Student: The target is acyl carrier protein from Bacillota: MEIKEKIREILVNTIEGLKGKNLKYDEQLITTGYIDSYEIIQLMEVFENEFFVKIDIEKISLSNFETIDAMSTLILEMKGESHE

The starting nanobody, numbered sequentially along its chain, is: QVQLVESGGGLVQPGGSLRLSCAASGFPVSFFDGYWVRQAPGKGPEWLSHMNLLSGDTKYTDSVKGRFTISRDNAKNTLYLQMNSLKPDDTAVYYCVASGGRSPPIYYWGQGTQVTVSS

Predicted starting complex, target first:
Amino acid sequence: MEIKEKIREILVNTIEGLKGKNLKYDEQLITTGYIDSYEIIQLMEVFENEFFVKIDIEKISLSNFETIDAMSTLILEMKGESHE
Amino acid sequence: QVQLVESGGGLVQPGGSLRLSCAASGFPVSFFDGYWVRQAPGKGPEWLSHMNLLSGDTKYTDSVKGRFTISRDNAKNTLYLQMNSLKPDDTAVYYCVASGGRSPPIYYWGQGTQVTVSS
Repeated sequence: MEIKEKIREILVNTIEGLKGKNLKYDEQLITTGYIDSYEIIQLMEVFENEFFVKIDIEKISLSNFETIDAMSTLILEMKGESHE
Repeated sequence: QVQLVESGGGLVQPGGSLRLSCAASGFPVSFFDGYWVRQAPGKGPEWLSHMNLLSGDTKYTDSVKGRFTISRDNAKNTLYLQMNSLKPDDTAVYYCVASGGRSPPIYYWGQGTQVTVSS
């Protein structure tokens, strides 16, 4: 719950085309064209900074960024890998 | 830091083959459309080949169709250009280019690798 709400806040504050939208956690963001590949690179940097994780580009696909639910799963996986 | 680095260029005889590599860092190569572009001395850039990021579909300009093949290896984060049946007219600097499909397009360019086809 907290992680998905933080992801939603990051999306609407970072991505110009998403400002003011009330995003559902299962709303498709890439298929709809709401975010593009350049914005995904930007989000990766923001997520690394905000969640204190390292995103391994060799282990990800576009599907990891399709929805808030998918982004939450990715971040939790990266926290498990960075867990010390 | 988005970066593209080409390698595999060199001197080759007419009829020979080369494979160019383009190592991407700072982003997954599978998230972007891939291109190969060449520029011969005194000429403008020629966009040779394109790979669509979503479908993986490829397209080629007529001058290289059937001789050149664009491909990618996502595990190595690398784009390739296989060049067969090389001709002296293929002599150029070859660039790897990536774009995420934004309008207007923003392109990431490598520094290029020289290919020289000469007897």

All structures here are modeled, and the changes in binding are estimates that no experiment has checked.

The first step is G100P in the binder's CDR3, where the glycine backbone hydrogen-bonds to target Y38. What happens?

Tutor: Computed binding goes down, so the starting design remains our reference, the best so far. The variant has no reliable placement on the target. Proline lacks a backbone NH and restricts the loop's shape, either of which could matter.

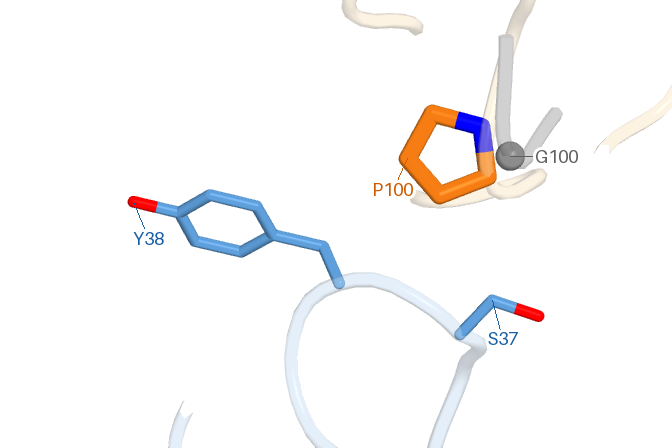
G100P beside target S37 and Y38, with the old residue in gray, the new one in orange and target residues in blue. Only one of the repeated predictions is pictured each time, with dashes for its possible hydrogen bonds; the description keeps to bonds found in a majority of the models.

Student: Next come L53Y and S55T in CDR2, with G100L and S103R in CDR3. Binder L53 grazes target L62, G100 bonds to target Y38, and neither serine has a lasting contact.

Tutor: This design is predicted to bind better and becomes the reference. The pose shifts: Y53 rests against target S37 and L62, L100 against target S37, Y38 and I41, and R103 forms salt bridges with target D36 and E39. T55 has no steady partner. Binder F27 gains target M44, and the backbones of binder G101 and R102 bond to target S37 and D36 respectively, while binder F32 loses its packing. Added nonpolar contact and complementary charge plausibly help, but no single substitution can take the credit.

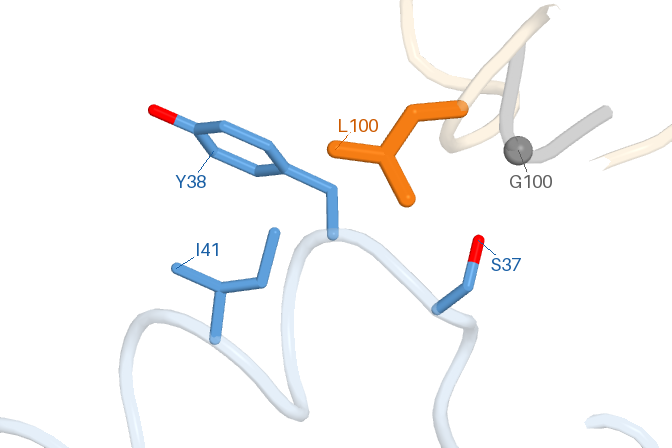
G100L with target S37, Y38 and I41.

Student: What about S30N, F31I, G101L and R102K together? In CDR1, S30 brushes target L62, while F31 sits against target I40, I60, S61, L62 and F65 and has a backbone hydrogen bond to S37. G101 and R102 make the bonds just described.

Tutor: The combination is far inferior by the score and is dropped. Its binding position is uncertain. Losing the aromatic ring or crowding the glycine site could be responsible, but this step cannot separate them.

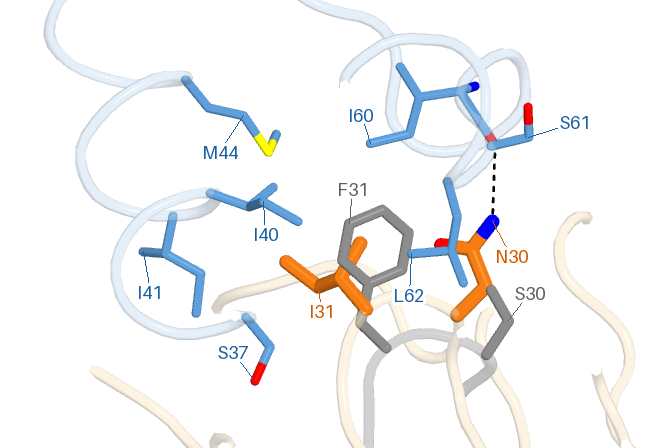
F31I and S30N with target S37, I40, I41, M44, I60, S61 and L62.

Student: And F31L alone, replacing the ring that lies against that mostly hydrophobic target patch?

Tutor: Computed binding goes down sharply, and no dependable pose emerges. Leucine is also nonpolar, so the patch probably calls for phenylalanine's size and flat shape as well.

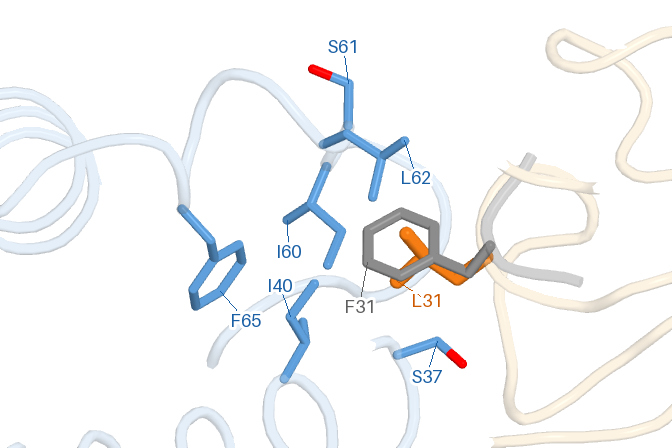
F31L with target S37, I40, I60, S61, L62 and F65.

Student: Y53D changes the tyrosine touching target S37 and L62. How does it fare?

Tutor: It is predicted to bind worse, so Y53 stays. The model cannot place this variant with confidence. Aspartate gives up the ring's packing surface and may bring negative charge too near target D36.

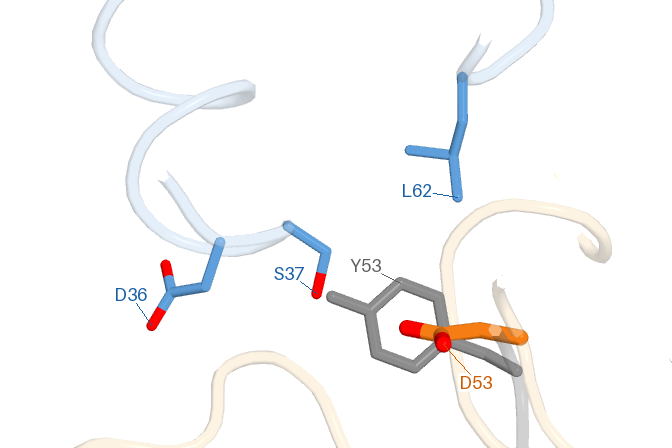
Y53D near target D36, S37 and L62.

Student: What does L100I do, where leucine meets target S37, Y38 and I41?

Tutor: Computed binding is essentially unchanged, and the reference keeps leucine. Isoleucine reaches the same target residues, suggesting that this site accepts either branching pattern in a nonpolar side chain of this size.

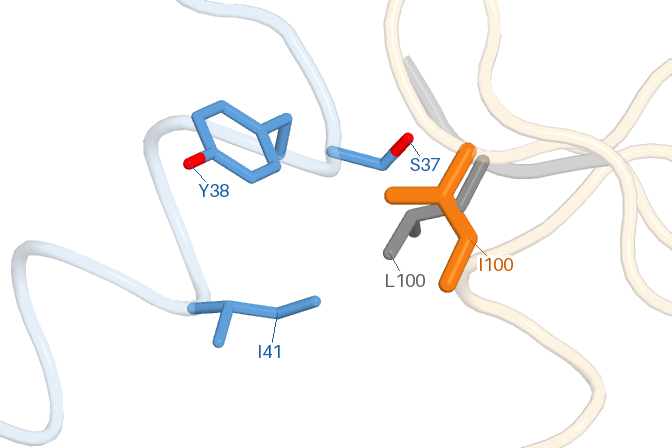
L100I beside target S37, Y38 and I41.

Student: Then there is L54V in CDR2, at a leucine that contacts target I30.

Tutor: That is far superior by the score, and V54 joins the reference. Valine still touches target I30, while binder R103 gains packing against target D36 and hydrogen bonds to the backbone of target G33 and Y34. Perhaps the shorter side chain lets the loops settle more snugly, so that a substitution in CDR2 benefits CDR3.

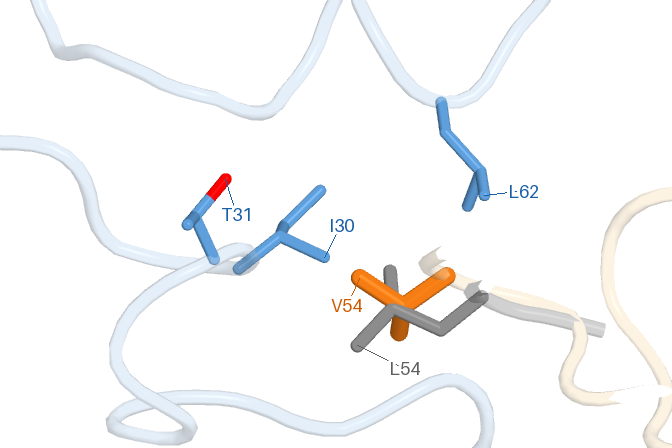
L54V with target I30, T31 and L62.

Student: How about F31N, at the phenylalanine lying among target I40, I60, L62 and F65?

Tutor: It is predicted to bind much worse, with no trustworthy bound arrangement. A small polar amide is probably a poor cover for those nonpolar side chains, where even leucine falls short.

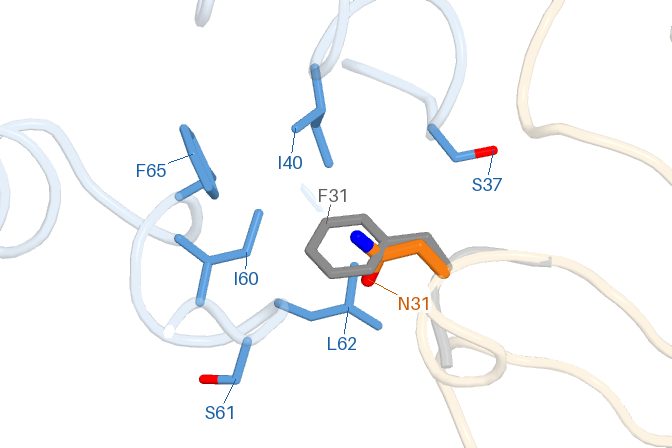
F31N laid onto the earlier design's pose, with target S37, I40, I60, S61, L62 and F65.

Student: G101L now comes alone. The glycine has a backbone hydrogen bond to target S37. What follows?

Tutor: Computed binding goes down steeply, and G101 is retained. The variant's contacts cannot be read reliably. This turn of CDR3 may have little room for a side chain, or need backbone angles that glycine adopts most easily.

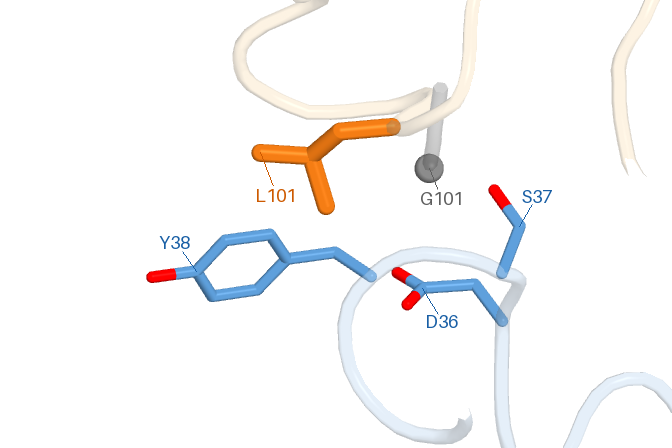
G101L near target D36, S37 and Y38.

Student: F27H swaps one ring for another in CDR1, where phenylalanine touches target I41, M44 and I57.

Tutor: By the score, it is far inferior to the reference. H27 keeps only target I41. Binder F31 also loses its bond to target S37, and R103 loses its bond to target Y34 and its packing against D36. The smaller, more polar ring likely fits this hydrophobic surface poorly, loosening other parts of the interface.

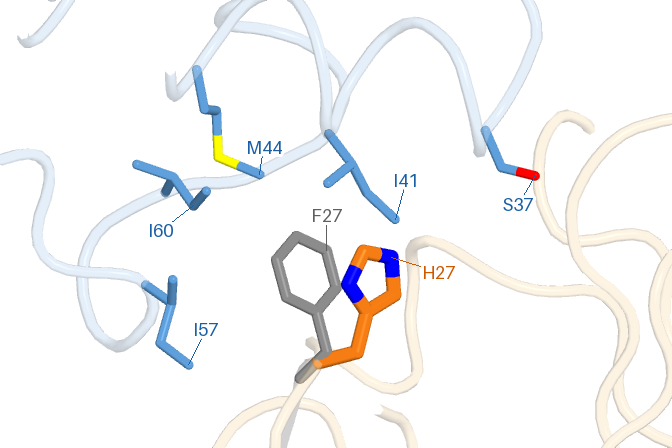
F27H with target S37, I41, M44, I57 and I60.

Student: Consider F27K, F31E, Y53E and R103N. Both phenylalanines cover their hydrophobic patches, Y53 touches target S37 and L62 and by now bonds to the S37 backbone, and R103 engages target G33, Y34, D36 and E39.

Tutor: This variant is predicted to bind far worse, and it finds no convincing pose. Placing charges on nonpolar surfaces and removing salt bridges could both be costly, though their shares are unknown.

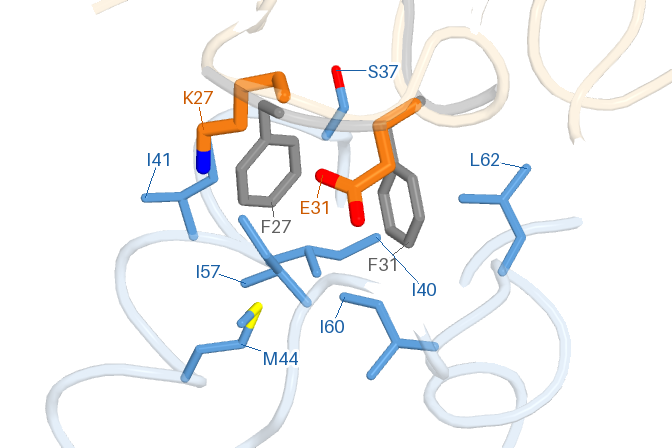
F31E and F27K laid onto the earlier design's pose, with target S37, I40, I41, M44, I57, I60 and L62.

Student: What of G26F, F27V, Y53F and L100M? G26 only skims target I57. F27 meets target I41, M44 and I57, Y53 meets target S37 and L62, and L100 meets target S37, Y38 and I41.

Tutor: Computed binding goes down a long way, and none is kept. F26 still only skims target I57, while V27 and M100 each retain just target I41. F53 preserves its packing but loses the hydrogen bond. Binder R102 picks up target G33 and packing against D36, yet F31 loses its bond to target S37, and R103 its bonds to target G33 and Y34. Nonpolar character without matching shape seems insufficient, although no substitution is isolated.

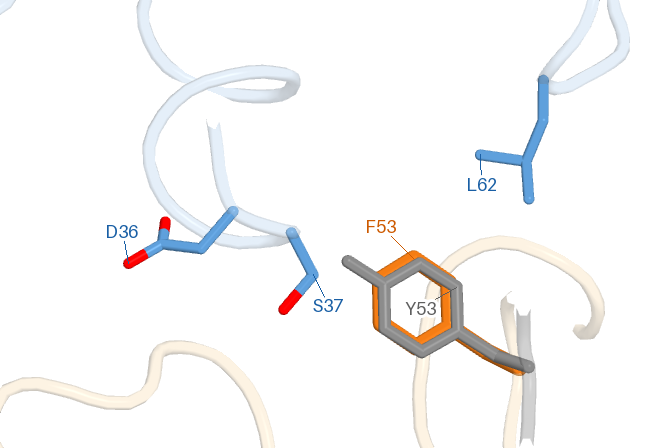
Y53F beside target D36, S37 and L62.

Student: L100N puts an amide where leucine lies against target S37, Y38 and I41. What is the result?

Tutor: It is much inferior by the score, and its placement is unresolved. Asparagine is close to leucine in size, which points to polarity as the likely problem.

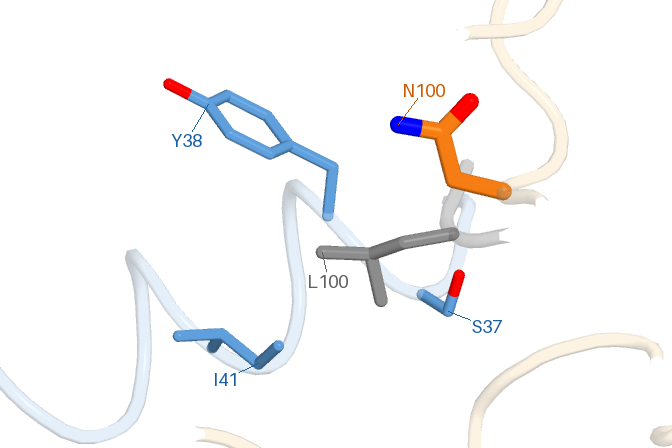
L100N with target S37, Y38 and I41.

Student: And L100E, replacing the same leucine on the same surface?

Tutor: Again computed binding goes down heavily, without a credible pose, so L100 stays. Stripping water from a carboxylate beside target Y38 and I41 is probably expensive. That fits the tolerance for isoleucine and the loss with asparagine.

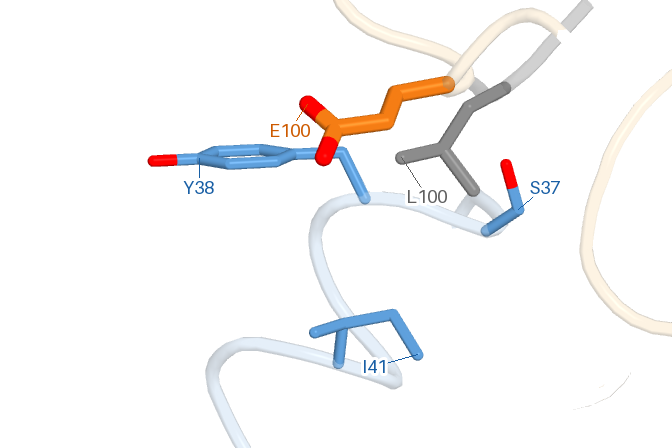
L100E near target S37, Y38 and I41.

Student: Another step combines S30G, F31V, Y53F and R103Y. S30 lightly touches target L62, F31 covers the patch around target I40 and F65, Y53 bonds to target S37, and R103 pairs with target D36 and E39.

Tutor: The design is predicted to bind much worse and is set aside. No clear binding mode appears. Shrinking F31 is a plausible cause given its single substitutions, but the lost positive charge and hydroxyl may contribute.

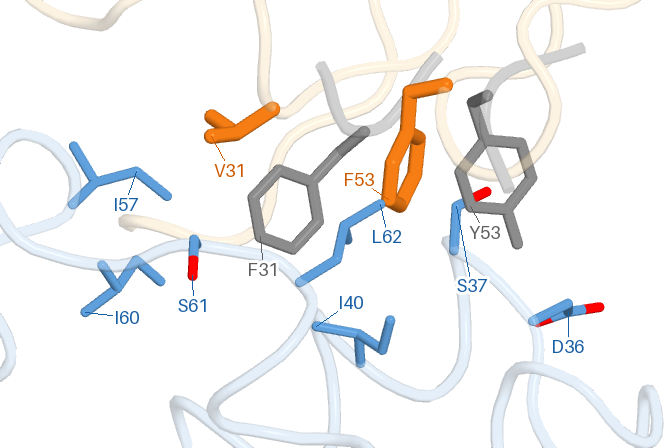
F31V and Y53F with target D36, S37, I40, I57, I60, S61 and L62.

Student: What happens with G56L in CDR2, where glycine has no persistent target contact?

Tutor: Computed binding goes up, making this the reference. L56 has no persistent contact either, and binder R103 loses its hydrogen bonds to the backbone of target G33 and Y34. The contacts do not explain the gain.

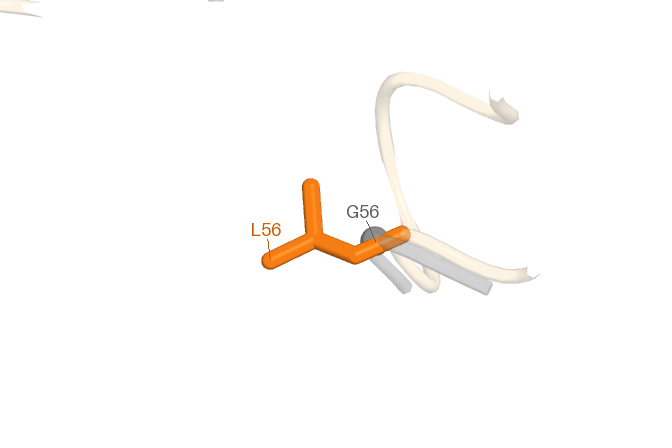
G56L, with no target residue near enough to be drawn.

Student: And G101Y, at the glycine whose backbone bonds to target S37?

Tutor: It is far inferior by the score, so glycine remains. Y101 keeps that bond and leans against target D36, but binder R103 loses its salt bridge to D36. Together with G101L, this suggests that bulk here disturbs the fit of CDR3.

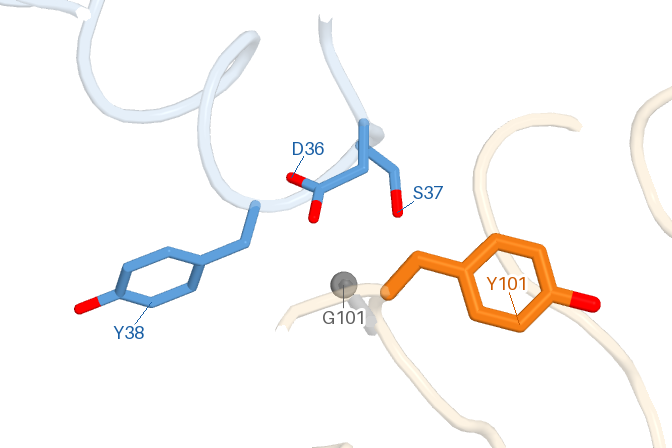
G101Y beside target D36, S37 and Y38.

Student: Which design is best overall?

Tutor: The one carrying L53Y, L54V, S55T, G56L, G100L and S103R. It is predicted to bind far better than the start, with a confidently modeled interface. Its sequence is: QVQLVESGGGLVQPGGSLRLSCAASGFPVSFFDGYWVRQAPGKGPEWLSHMNYVTLDTKYTDSVKGRFTISRDNAKNTLYLQMNSLKPDDTAVYYCVASLGRRPPIYYWGQGTQVTVSS

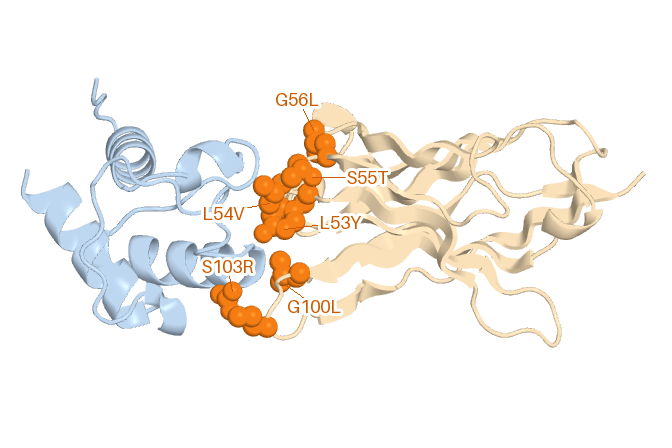
The whole final complex, with the target in pale blue, the binder in pale orange and side chains that differ from the start as orange spheres.

Student: So what does this target want from a binder?

Tutor: The predictions favor well-fitted hydrophobic side chains beside a positive charge. In CDR1, that means F31 against target I40, I60, L62 and F65, and F27 against target I41, M44 and I57. In CDR2, they favor tyrosine at 53, by target S37 and L62, and compact valine at 54, by target I30. Leucine at 56 helps for unclear reasons.

In CDR3, they favor leucine or isoleucine at 100 against target Y38 and I41, and glycine at 101 beside target S37. Binder R103 complements target D36 and E39, though it is never changed alone. The predictions argue against smaller or polar replacements at binder positions 27 and 31, negative charge at 53, proline or polar side chains at 100, and bulk at 101.